Client: What chemical problem does this site on ribosomal protein uL24, from Wolbachia pipientis wMel, pose for an antibody Fv?

The target sequence: MSAKIKSGDDVIVLTGKDKGKIGKVIKVIARDAKKKVIVSGVNVHKRHTKPKAGSSGGILNKELAIDISNVATLDPKYKTPTRVGFKVIDGRKVRFAKVSGEVID

The starting heavy and light chains: VH: QVQLQQSGPRLVRPSQTLSLTCAISGDSIDSEPVFWSWIRQSPSRGLEWLGRTFYNEKWHNDYAVSVKSRITVNPDTSRNQFTLQLNSVTPEDTALYYCAREQLLPFLEPGVYIDYWGQGTLVTVSS VL: QSALTQPASVSGSPGQSITISCTGTSSEVKDLNSVNWYQQHPDKAPKVLLYEDSKRASGVSSRFSGSKSGNTASLTISGLQAEDQADYHCSSLLSNYRVVFGGGTKLTVL

Structure prediction before any mutation:
């Protein structure tokens, strides 16, 4: 499914109020054709939650999902936006940053 | 204000190693997001980018294809300087050599520009 | 054998506008990235005039402007002055972050 961007990846926000922010992907959310991501420190909102089993509720700062097209992978060498490619190394398919050629996996 | 001060021999014999040093003041060699590079200039080739060193979690290098087999650019964090070594020089390597700071331009398009240049060192390669 | 082509020389009279072109001519620059412009007076190191195609470096007069269309970038100097007589170099970034320069343009102010 989402082979190009995975949880734990370093990404940069390309558009919107958080443009230029860098963070790690917390979660990739796939619903049929539309993909979203939750990125640490990005799209943070106050959220009023009610108490639930195991939770006291209250006011929390929470990262909300953004469209996956609004982020780009960071090249590990240059820390700049990069497209992601695939290549085979030792019989395994791995991701690489197209800008530097560095393996991401 | 950033200043780059060059030093090194101005005459080198063919087949030997050209070595130059660039001392940095007003900035740290491990600063991010900047790169530290060497560029040379000759009447026949104009400005020619040779290579760089830079810090991102570890030290990295990039070298121009034309000199990749002969060039080394090394940082020296203790002295806040970086060096150029160009091996096996010929008279074709005679040029005015500059060290430089490259400023990385973040975000949507890849970009680098040189915001500070050293004073230049004319190196002559001859017998 | 530069991947970026500039005219070897241009000239203009005081008060006129002139334009210097920089064109990507090799497969390595098929999509011209951010273009920078450097001014170099005789016996001096180059200094940046413009970066990211059109942004002026600190202290650079608004008489200097830049544009890019297709695979050609342009530096325009309006209100030409005697001190503008210098060499002008464009540069761009290859896809692997290596830097290339144009061959340079000598501007003569008549």
């Amino acid at each position: 499914m989402s082979a190009k961007i995975k949880s734990g990846d370093d990404v940069i926000v390309l558009t919107g109020k958080d443009k230029g922010k860098i963070g790690k992907v917390i979660k990739v959310i796939a619903r049929d054709a539309k993909k979203k991501v939750i990125v640490s420190g990005v799209n943070v909102h106050k959220r009023h939650t009610k108490p639930k089993a195991g939770s006291s509720g209250g006011i929390l700062n929470k990262e909300l999902a953004i469209d996956i097209s609004n982020v780009a992978t960071l090249d590990p060498k240059y820390k700049t936006p990069t497209r992601v490619g695939f290549k085979v190394i030792d019989g395994r398919k791995v991701r690489f940053a197209k800008v530097s050629g560095e393996v991401i996996d | 204000q950033v200043q780059l001060q060059q030093s090194g021999p101005r005459l080198v014999r063919p087949s030997q190693t050209l070595s130059l040093t660039c001392a940095i003041s007003g900035d740290s060699i491990d600063s991010e997001p900047v790169f530290w590079s060497w560029i040379r200039q000759s009447p026949s080739r104009g400005l020619e980018w040779l290579g760089r060193t830079f810090y991102n979690e570890k030290w990295h290098n990039d070298y121009a294809v034309s000199v990749k087999s002969r060039i080394t650019v090394n940082p020296d964090t203790s002295r806040n300087q970086f060096t150029l070594q160009l091996n096996s020089v010929t008279p074709e390597d005679t040029a005015l050599y500059y060290c430089a700071r490259e400023q990385l331009l973040p975000f949507l398009e890849p970009g680098v520009y040189i915001d500070y240049w050293g004073q230049g060192t004319l190196v002559t390669v001859s017998s | 054998q530069s991947a970026l082509t500039q005219p070897a020389s241009v000239s203009g009279s005081p008060g006129q506008s002139i334009t210097i072109s920089c064109t990507g001519t090799s497969s390595e620059v098929k999509d011209l990235n951010s273009v920078n412009w450097y001014q170099q007076h005789p016996d001096k190191a180059p200094k940046v005039l413009l970066y990211e195609d059109s942004k002026r470096a600190s202290g650079v007069s608004s008489r200097f402007s830049g544009s890019k269309s297709g695979n050609t970038a342009s530096l325009t100097i309006s209100g030409l002055q005697a001190e503008d007589q210098a060499d002008y170099h464009c540069s761009s970034l290859l896809s692997n972050y290596r830097v290339v320069f144009g061959g340079g343009t000598k501007l003569t102010v008549l």

Consultant: The site is mostly loops, mixing positive charges with aromatic, polar and aliphatic groups, so a binder must cover nonpolar surface while leaving polar atoms with partners or water. All structures and binding effects here are computational predictions, not experimental measurements.

Numbering is sequential along each chain. Binder residues are labelled heavy or light; the rest are the target's. Each variant is compared with the parent, the best design so far.

Client: Heavy H60I replaces a histidine resting against target Lys77. Is predicted binding up, down or flat?

Consultant: Down, so the parent stays. Isoleucine only grazes Lys77, which also loses its packing with heavy Phe54 and its hydrogen bond to the heavy Asn61 backbone, while positively charged light Arg98 comes close. In this parent, the cost probably comes from unsettling the lysine's surroundings.

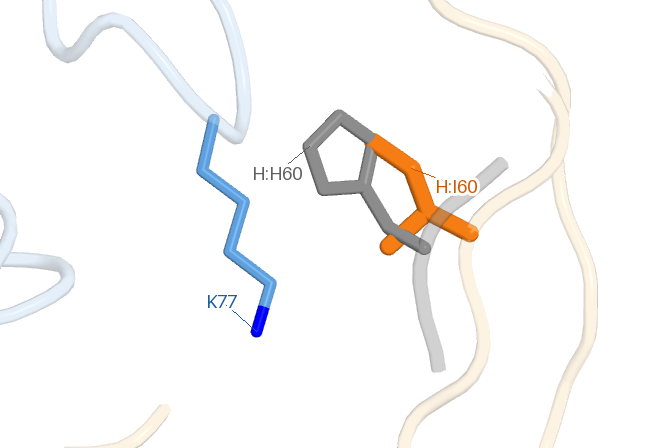
Heavy H60I beside target Lys77, with the old side chain gray, the new one orange and the target blue. These views use one predicted model apiece and draw its polar contacts as dashes; some don't hold up in repeat predictions, and the text doesn't count them.

Client: Light Ser95 just brushes target Val99. Does light S95Q do anything to binding at all?

Consultant: Not really; it is predicted to be neutral and is not kept. Glutamine finds no lasting partner and some packing elsewhere rearranges, suggesting that the serine's contact matters little.

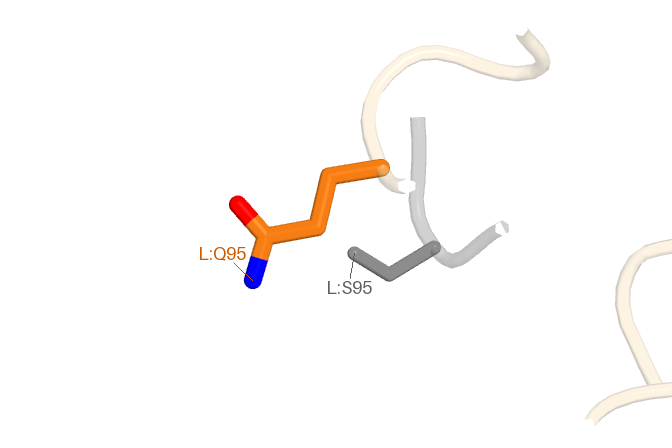
Light S95Q, with no target residue close enough to draw.

Client: In heavy E57S/P106L with light N96K, the glutamate starts in a salt bridge with target Lys79, the proline has no stable contact, and the asparagine skims Tyr78 and Val99. Does this variant retain less affinity than the parent?

Consultant: No, it is predicted to hold more, and becomes the parent. Light Lys96 makes a backbone hydrogen bond to Tyr78, while heavy Ser57 and Leu106 have no regular partner. The new bond may help, but the mutations' effects cannot be separated.

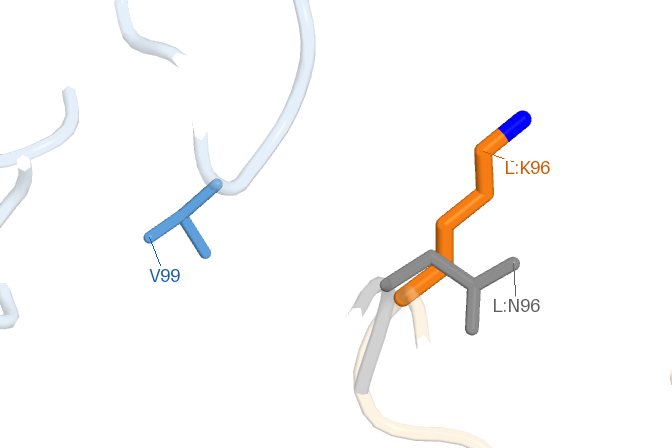
Light N96K beside target Val99.

Client: Light K96L/Y97H changes that lysine and a tyrosine that lies against target Tyr78, Thr80 and Val99 and hydrogen-bonds to Thr80. Is it likely to gain or lose affinity?

Consultant: Likely to lose it, by the predictions, so the parent stands. Leucine lacks the backbone bond, and histidine keeps only the Tyr78 packing. Either loss could matter, and a new salt bridge from heavy Lys58 to Glu102 apparently fails to compensate.

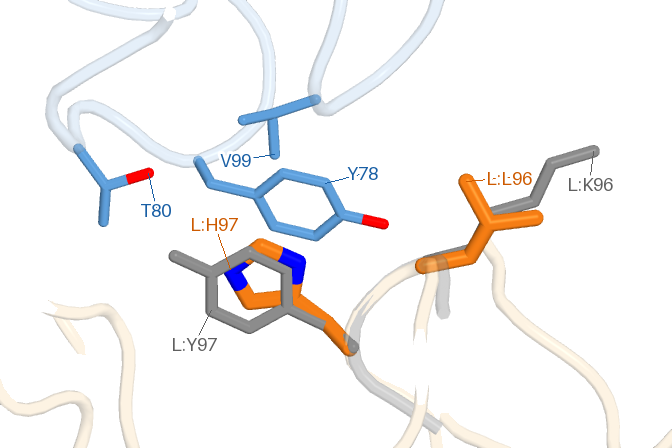
Light K96L/Y97H with target Tyr78, Thr80 and Val99.

Client: Heavy Asn56 hydrogen-bonds to the target backbone at Pro76 and Lys77 and leans on Lys79. Does heavy N56R hurt binding?

Consultant: No, computed binding is essentially unchanged, and the parent stays. Arginine only skirts Lys77, Tyr78 and Lys79, but light Lys96 gains a backbone bond with Val99 and packing against Ser100, which may balance the loss.

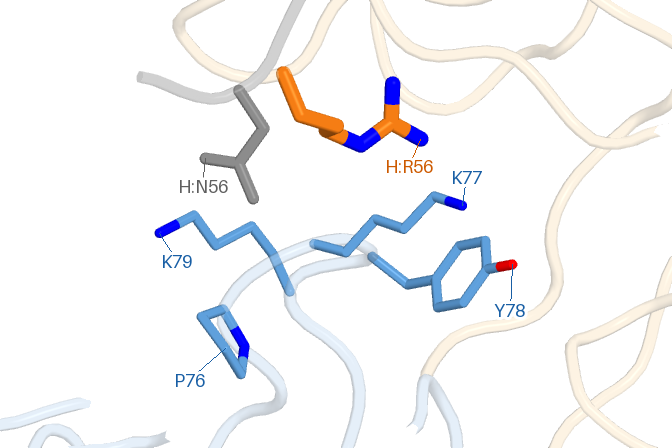
Heavy N56R with target Pro76, Lys77, Tyr78 and Lys79.

Client: Heavy N56R/F107T replaces the same asparagine plus a phenylalanine lying on target Lys19 and Gly20. Up, down or flat?

Consultant: Predicted binding is up, and both mutations carry forward. Arginine now hydrogen-bonds to the Tyr78 backbone and packs against Tyr78 and Lys79. Threonine hardly reaches Pro81, but its CDR-H3 neighbours engage: heavy Leu106 meets Pro81, heavy Leu108 meets Arg83, and heavy Glu109 forms a salt bridge with Arg83. Since N56R alone is neutral, F107T seems to make the difference, alone or with the arginine, perhaps by letting the loop settle differently.

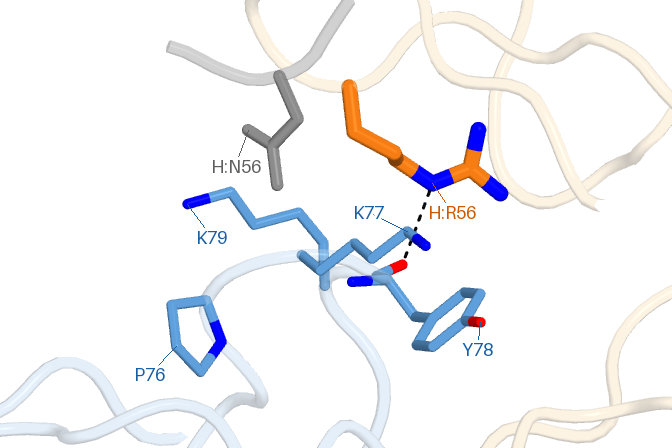
Heavy N56R in the double variant, with target Pro76 through Lys79.

Client: Heavy Phe35 contacts target Tyr78, and heavy Leu104 contacts Thr80. Does heavy F35L/L104H do anything to binding?

Consultant: Yes, it greatly weakens predicted binding and is dropped. Histidine touches Tyr78 and Thr80, but heavy Leu35 and Arg56 both lose hold of Tyr78. A disrupted enclosure around that tyrosine is a plausible cause, though either mutation could be responsible.

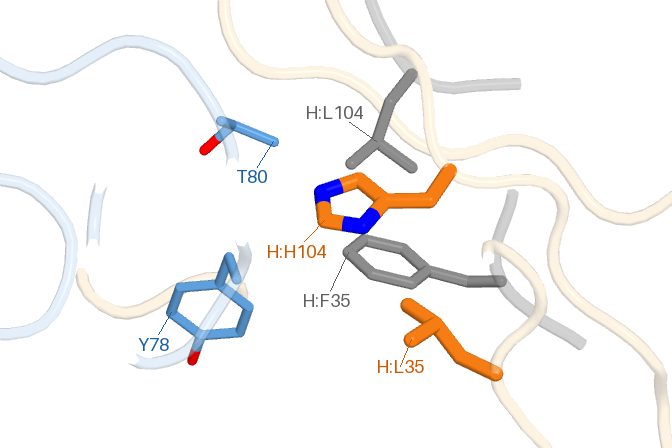
Heavy F35L/L104H with target Tyr78 and Thr80.

Client: Heavy Asp30, in CDR-H1, has no persistent target contact. Does the heavy D30T variant retain less affinity?

Consultant: No, it is expected to retain about the same, and is not adopted. Threonine also stays off the target, so this charge appears dispensable, even though heavy Leu106 slips from Pro81.

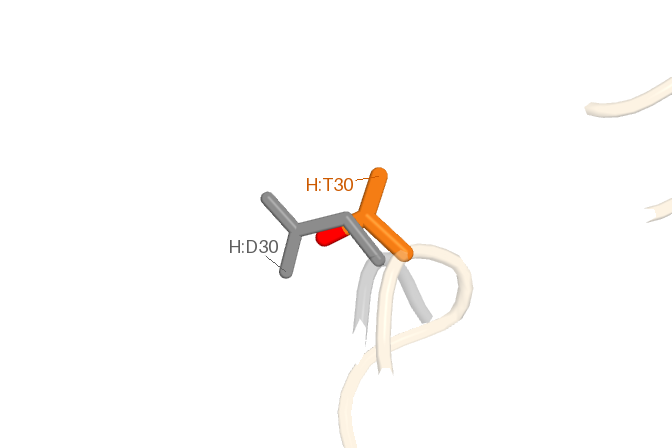
Heavy D30T, with no target residue within drawing range.

Client: Heavy L106V shortens the side chain resting on target Pro81. Would you expect it to gain or lose affinity?

Consultant: The prediction is a loss, so leucine stays. The binder shifts, putting valine against Ile22 and Lys79, and Tyr78 loses its packing with heavy Phe35 and Phe54 and its bond to heavy Arg56. Leucine's reach may help hold the orientation that supports those contacts.

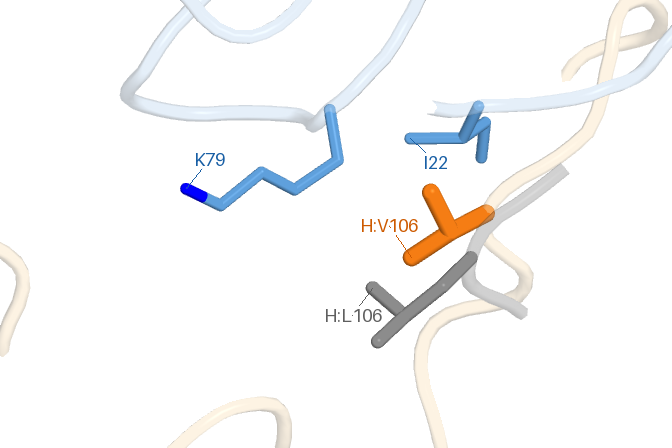
Heavy L106V with target Ile22 and Lys79, the old binder laid onto the new pose.

Client: Heavy Asn61 now makes only glancing contact with target Lys77. Does heavy N61Q hurt binding?

Consultant: No, modelled binding is essentially unchanged, and the parent remains. The longer amide is just as marginal against Lys77, and contacts gained and lost elsewhere seem to cancel.

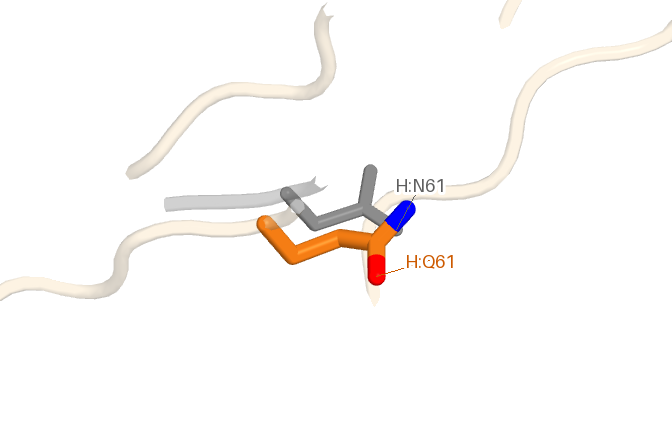
Heavy N61Q, with no target residue near enough to show.

Client: Heavy F54I/T107F replaces a ring packed against target Lys77 and Tyr78, and the threonine grazing Pro81. Up, down or flat?

Consultant: Far down in the predictions, so neither is kept. The pose moves, isoleucine retains only Lys77, and phenylalanine merely brushes the target. Heavy Arg56 and Asp62 also lose packing with Tyr78. Removing an aromatic partner of Tyr78 and restoring bulk in CDR-H3 may both contribute.

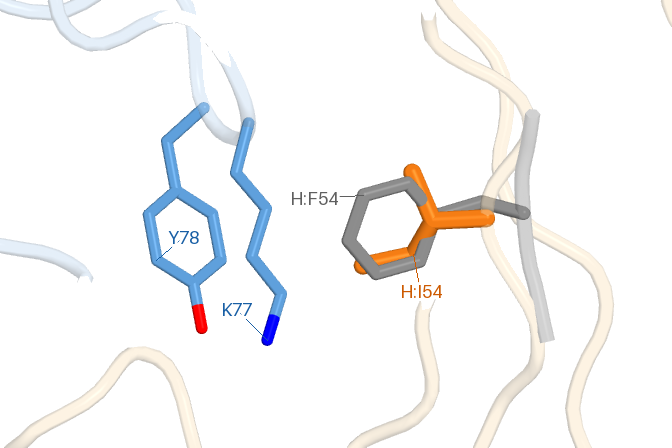
Heavy F54I with target Lys77 and Tyr78, the old binder laid onto the new pose.

Client: Heavy Leu104 sits against target Thr80. Does heavy L104V affect binding at all?

Consultant: Yes, it strengthens predicted binding, and this becomes the parent. Valine scarcely reaches Thr80 and nothing new forms elsewhere, so the contacts do not explain the gain. A compact, beta-branched side chain might suit the loop's shape.

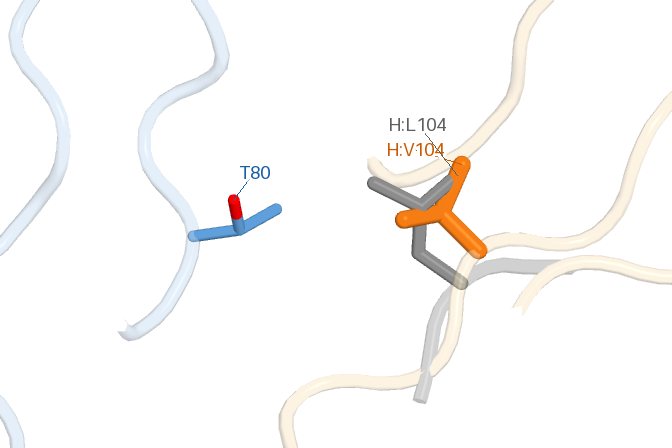
Heavy L104V beside target Thr80.

Client: Heavy V112L with light D31R/L93A changes residues that have no regular hold on the target. Does this variant retain less affinity?

Consultant: Yes, it is computed to retain less, and is set aside. The replacements also stay off the target, but heavy Leu106 trades Pro81 for Lys19. An indirect effect on loop shape is possible, with no single mutation identifiable as the cause.

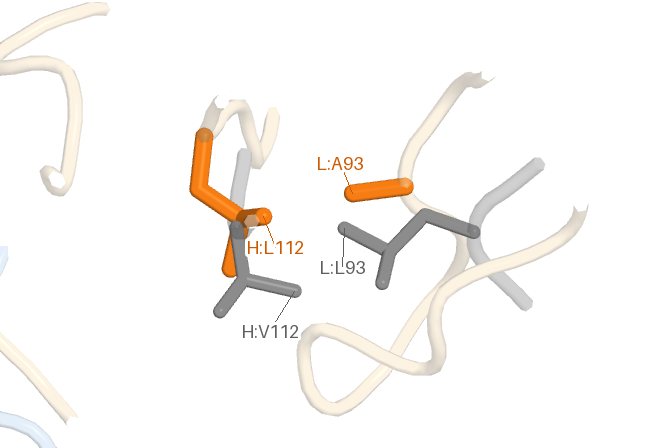
Heavy V112L and light L93A, with no target residue close enough to draw.

Client: Heavy F54M/R56H/E109Q replaces the ring against target Lys77 and Tyr78, the arginine bonded to the Tyr78 backbone, and the glutamate paired with Arg83. Is a gain or a loss of affinity likely?

Consultant: A large loss is predicted, so the parent stands. Methionine still meets Lys77 and Tyr78, but histidine bonds to the Pro76 backbone instead. Neutral glutamine gives up the salt bridge, and heavy Leu108 leaves Arg83 too. Disturbing both patches probably costs binding, though each mutation's share is unknown.

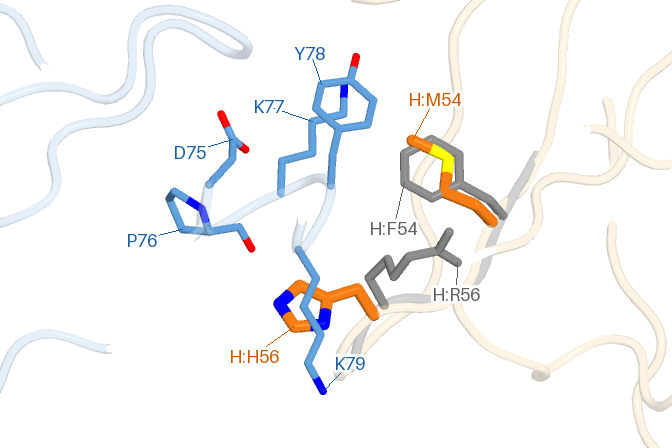
Heavy F54M/R56H with target Asp75 through Lys79.

Client: Light Tyr97 spans target Tyr78, Thr80 and Val99, with a hydrogen bond to Thr80. Does light Y97I hurt binding?

Consultant: Yes, it hurts predicted binding badly, and tyrosine stays. Isoleucine reaches only Tyr78, and light Lys96 loses its backbone bond to that residue. Tyrosine probably suits this mixed surface because it offers both a broad ring and a hydroxyl.

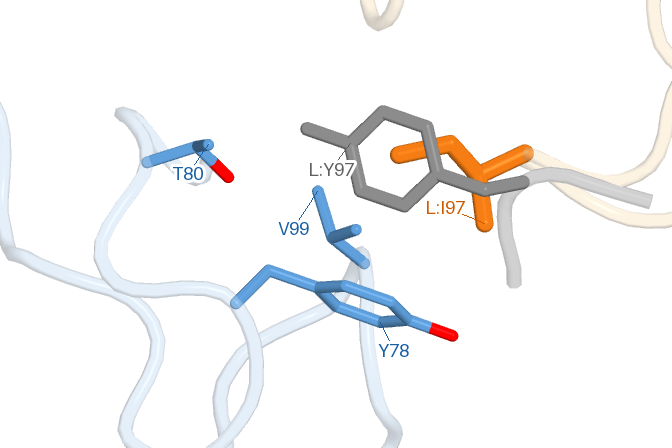
Light Y97I with target Tyr78, Thr80 and Val99.

Client: Heavy E32N/H60I changes a glutamate without a settled partner and the histidine against target Lys77. Up, down or flat?

Consultant: Flat, as modelled, and the parent is unchanged. Here isoleucine keeps the Lys77 packing, although heavy Phe54 loses its own. That may be why H60I is tolerated now, whether because of the different parent or because of E32N.

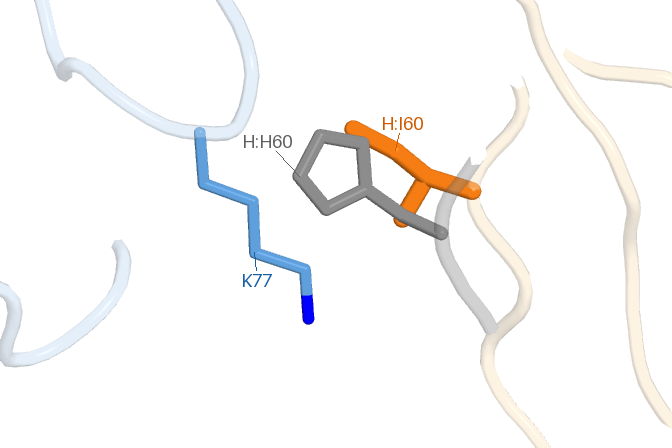
Heavy H60I beside target Lys77.

Client: Light Arg98 has no consistent target contact. Does light R98V do anything to binding?

Consultant: Not really; the prediction is neutral, and it is not carried forward. Valine is equally unengaged, so the positive charge seems to matter little here.

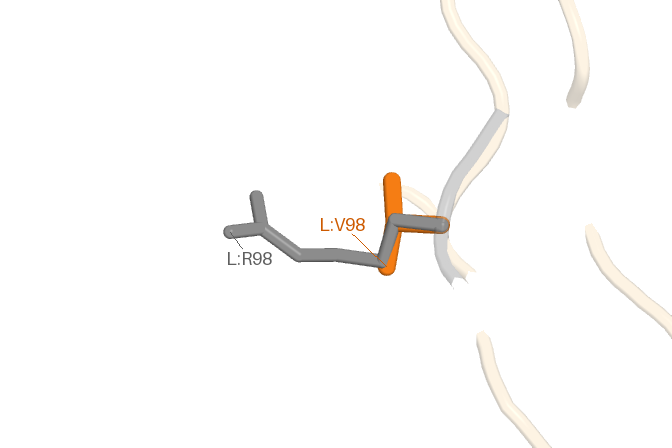
Light R98V, with no target residue near enough to show.

Client: Heavy V104D replaces the valine that lightly touches target Thr80. Does this variant retain less affinity?

Consultant: Yes, far less by prediction, so valine stays. Aspartate only grazes Tyr78 and Thr80, while heavy Phe35 and Arg56 lose packing with Tyr78 and heavy Phe54 leaves Lys77. A carboxylate is costly to shield from water without a partner, which may explain the disruption.

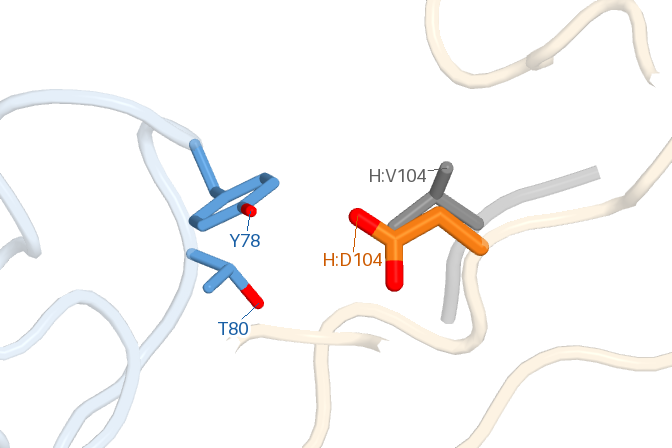
Heavy V104D with target Tyr78 and Thr80.

Client: Which design comes out best overall?

Consultant: The one carrying heavy N56R/E57S/L104V/P106L/F107T and light N96K. Its predicted binding is far better than the starting design's, and its interface is modelled with confidence.

Its sequences: VH: QVQLQQSGPRLVRPSQTLSLTCAISGDSIDSEPVFWSWIRQSPSRGLEWLGRTFYRSKWHNDYAVSVKSRITVNPDTSRNQFTLQLNSVTPEDTALYYCAREQVLLTLEPGVYIDYWGQGTLVTVSS VL: QSALTQPASVSGSPGQSITISCTGTSSEVKDLNSVNWYQQHPDKAPKVLLYEDSKRASGVSSRFSGSKSGNTASLTISGLQAEDQADYHCSSLLSKYRVVFGGGTKLTVL

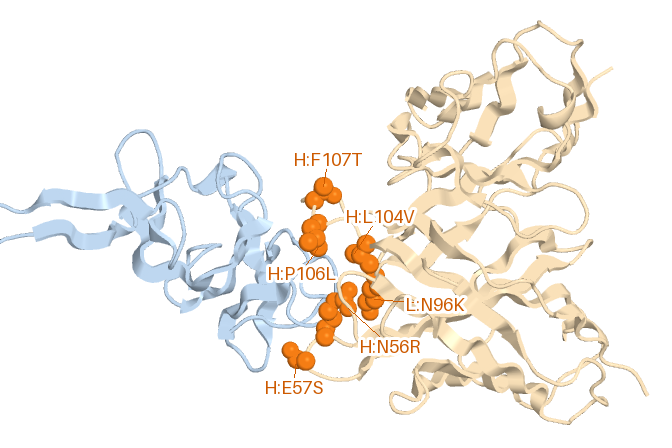
The final complex, with the target pale blue, the binder pale orange and side chains that differ from the start as orange spheres.

Client: What does this target want from a binder?

Consultant: The predictions favor enclosing target Tyr78 with aromatic rings at heavy 35, heavy 54 and light 97. The clearest case is light Tyr97, which also hydrogen-bonds to Thr80. Heavy Arg56 and light Lys96 add hydrogen bonds involving backbone atoms. Framework residue heavy Asp62, never varied, bonds to Tyr78 and pairs with Lys77.

In heavy CDR-H3, they favor a compact nonpolar residue at 104, leucine at 106 to reach target Ile12 and Pro81, and threonine over phenylalanine at 107, with heavy Leu108 and acidic heavy Glu109 meeting Arg83.

They disfavor a negative charge at heavy 104, shortening heavy Leu106 to valine, and combinations that strip rings from around Tyr78 or release Arg83. Even residues off the interface deserve care, since changing them can lower predicted binding.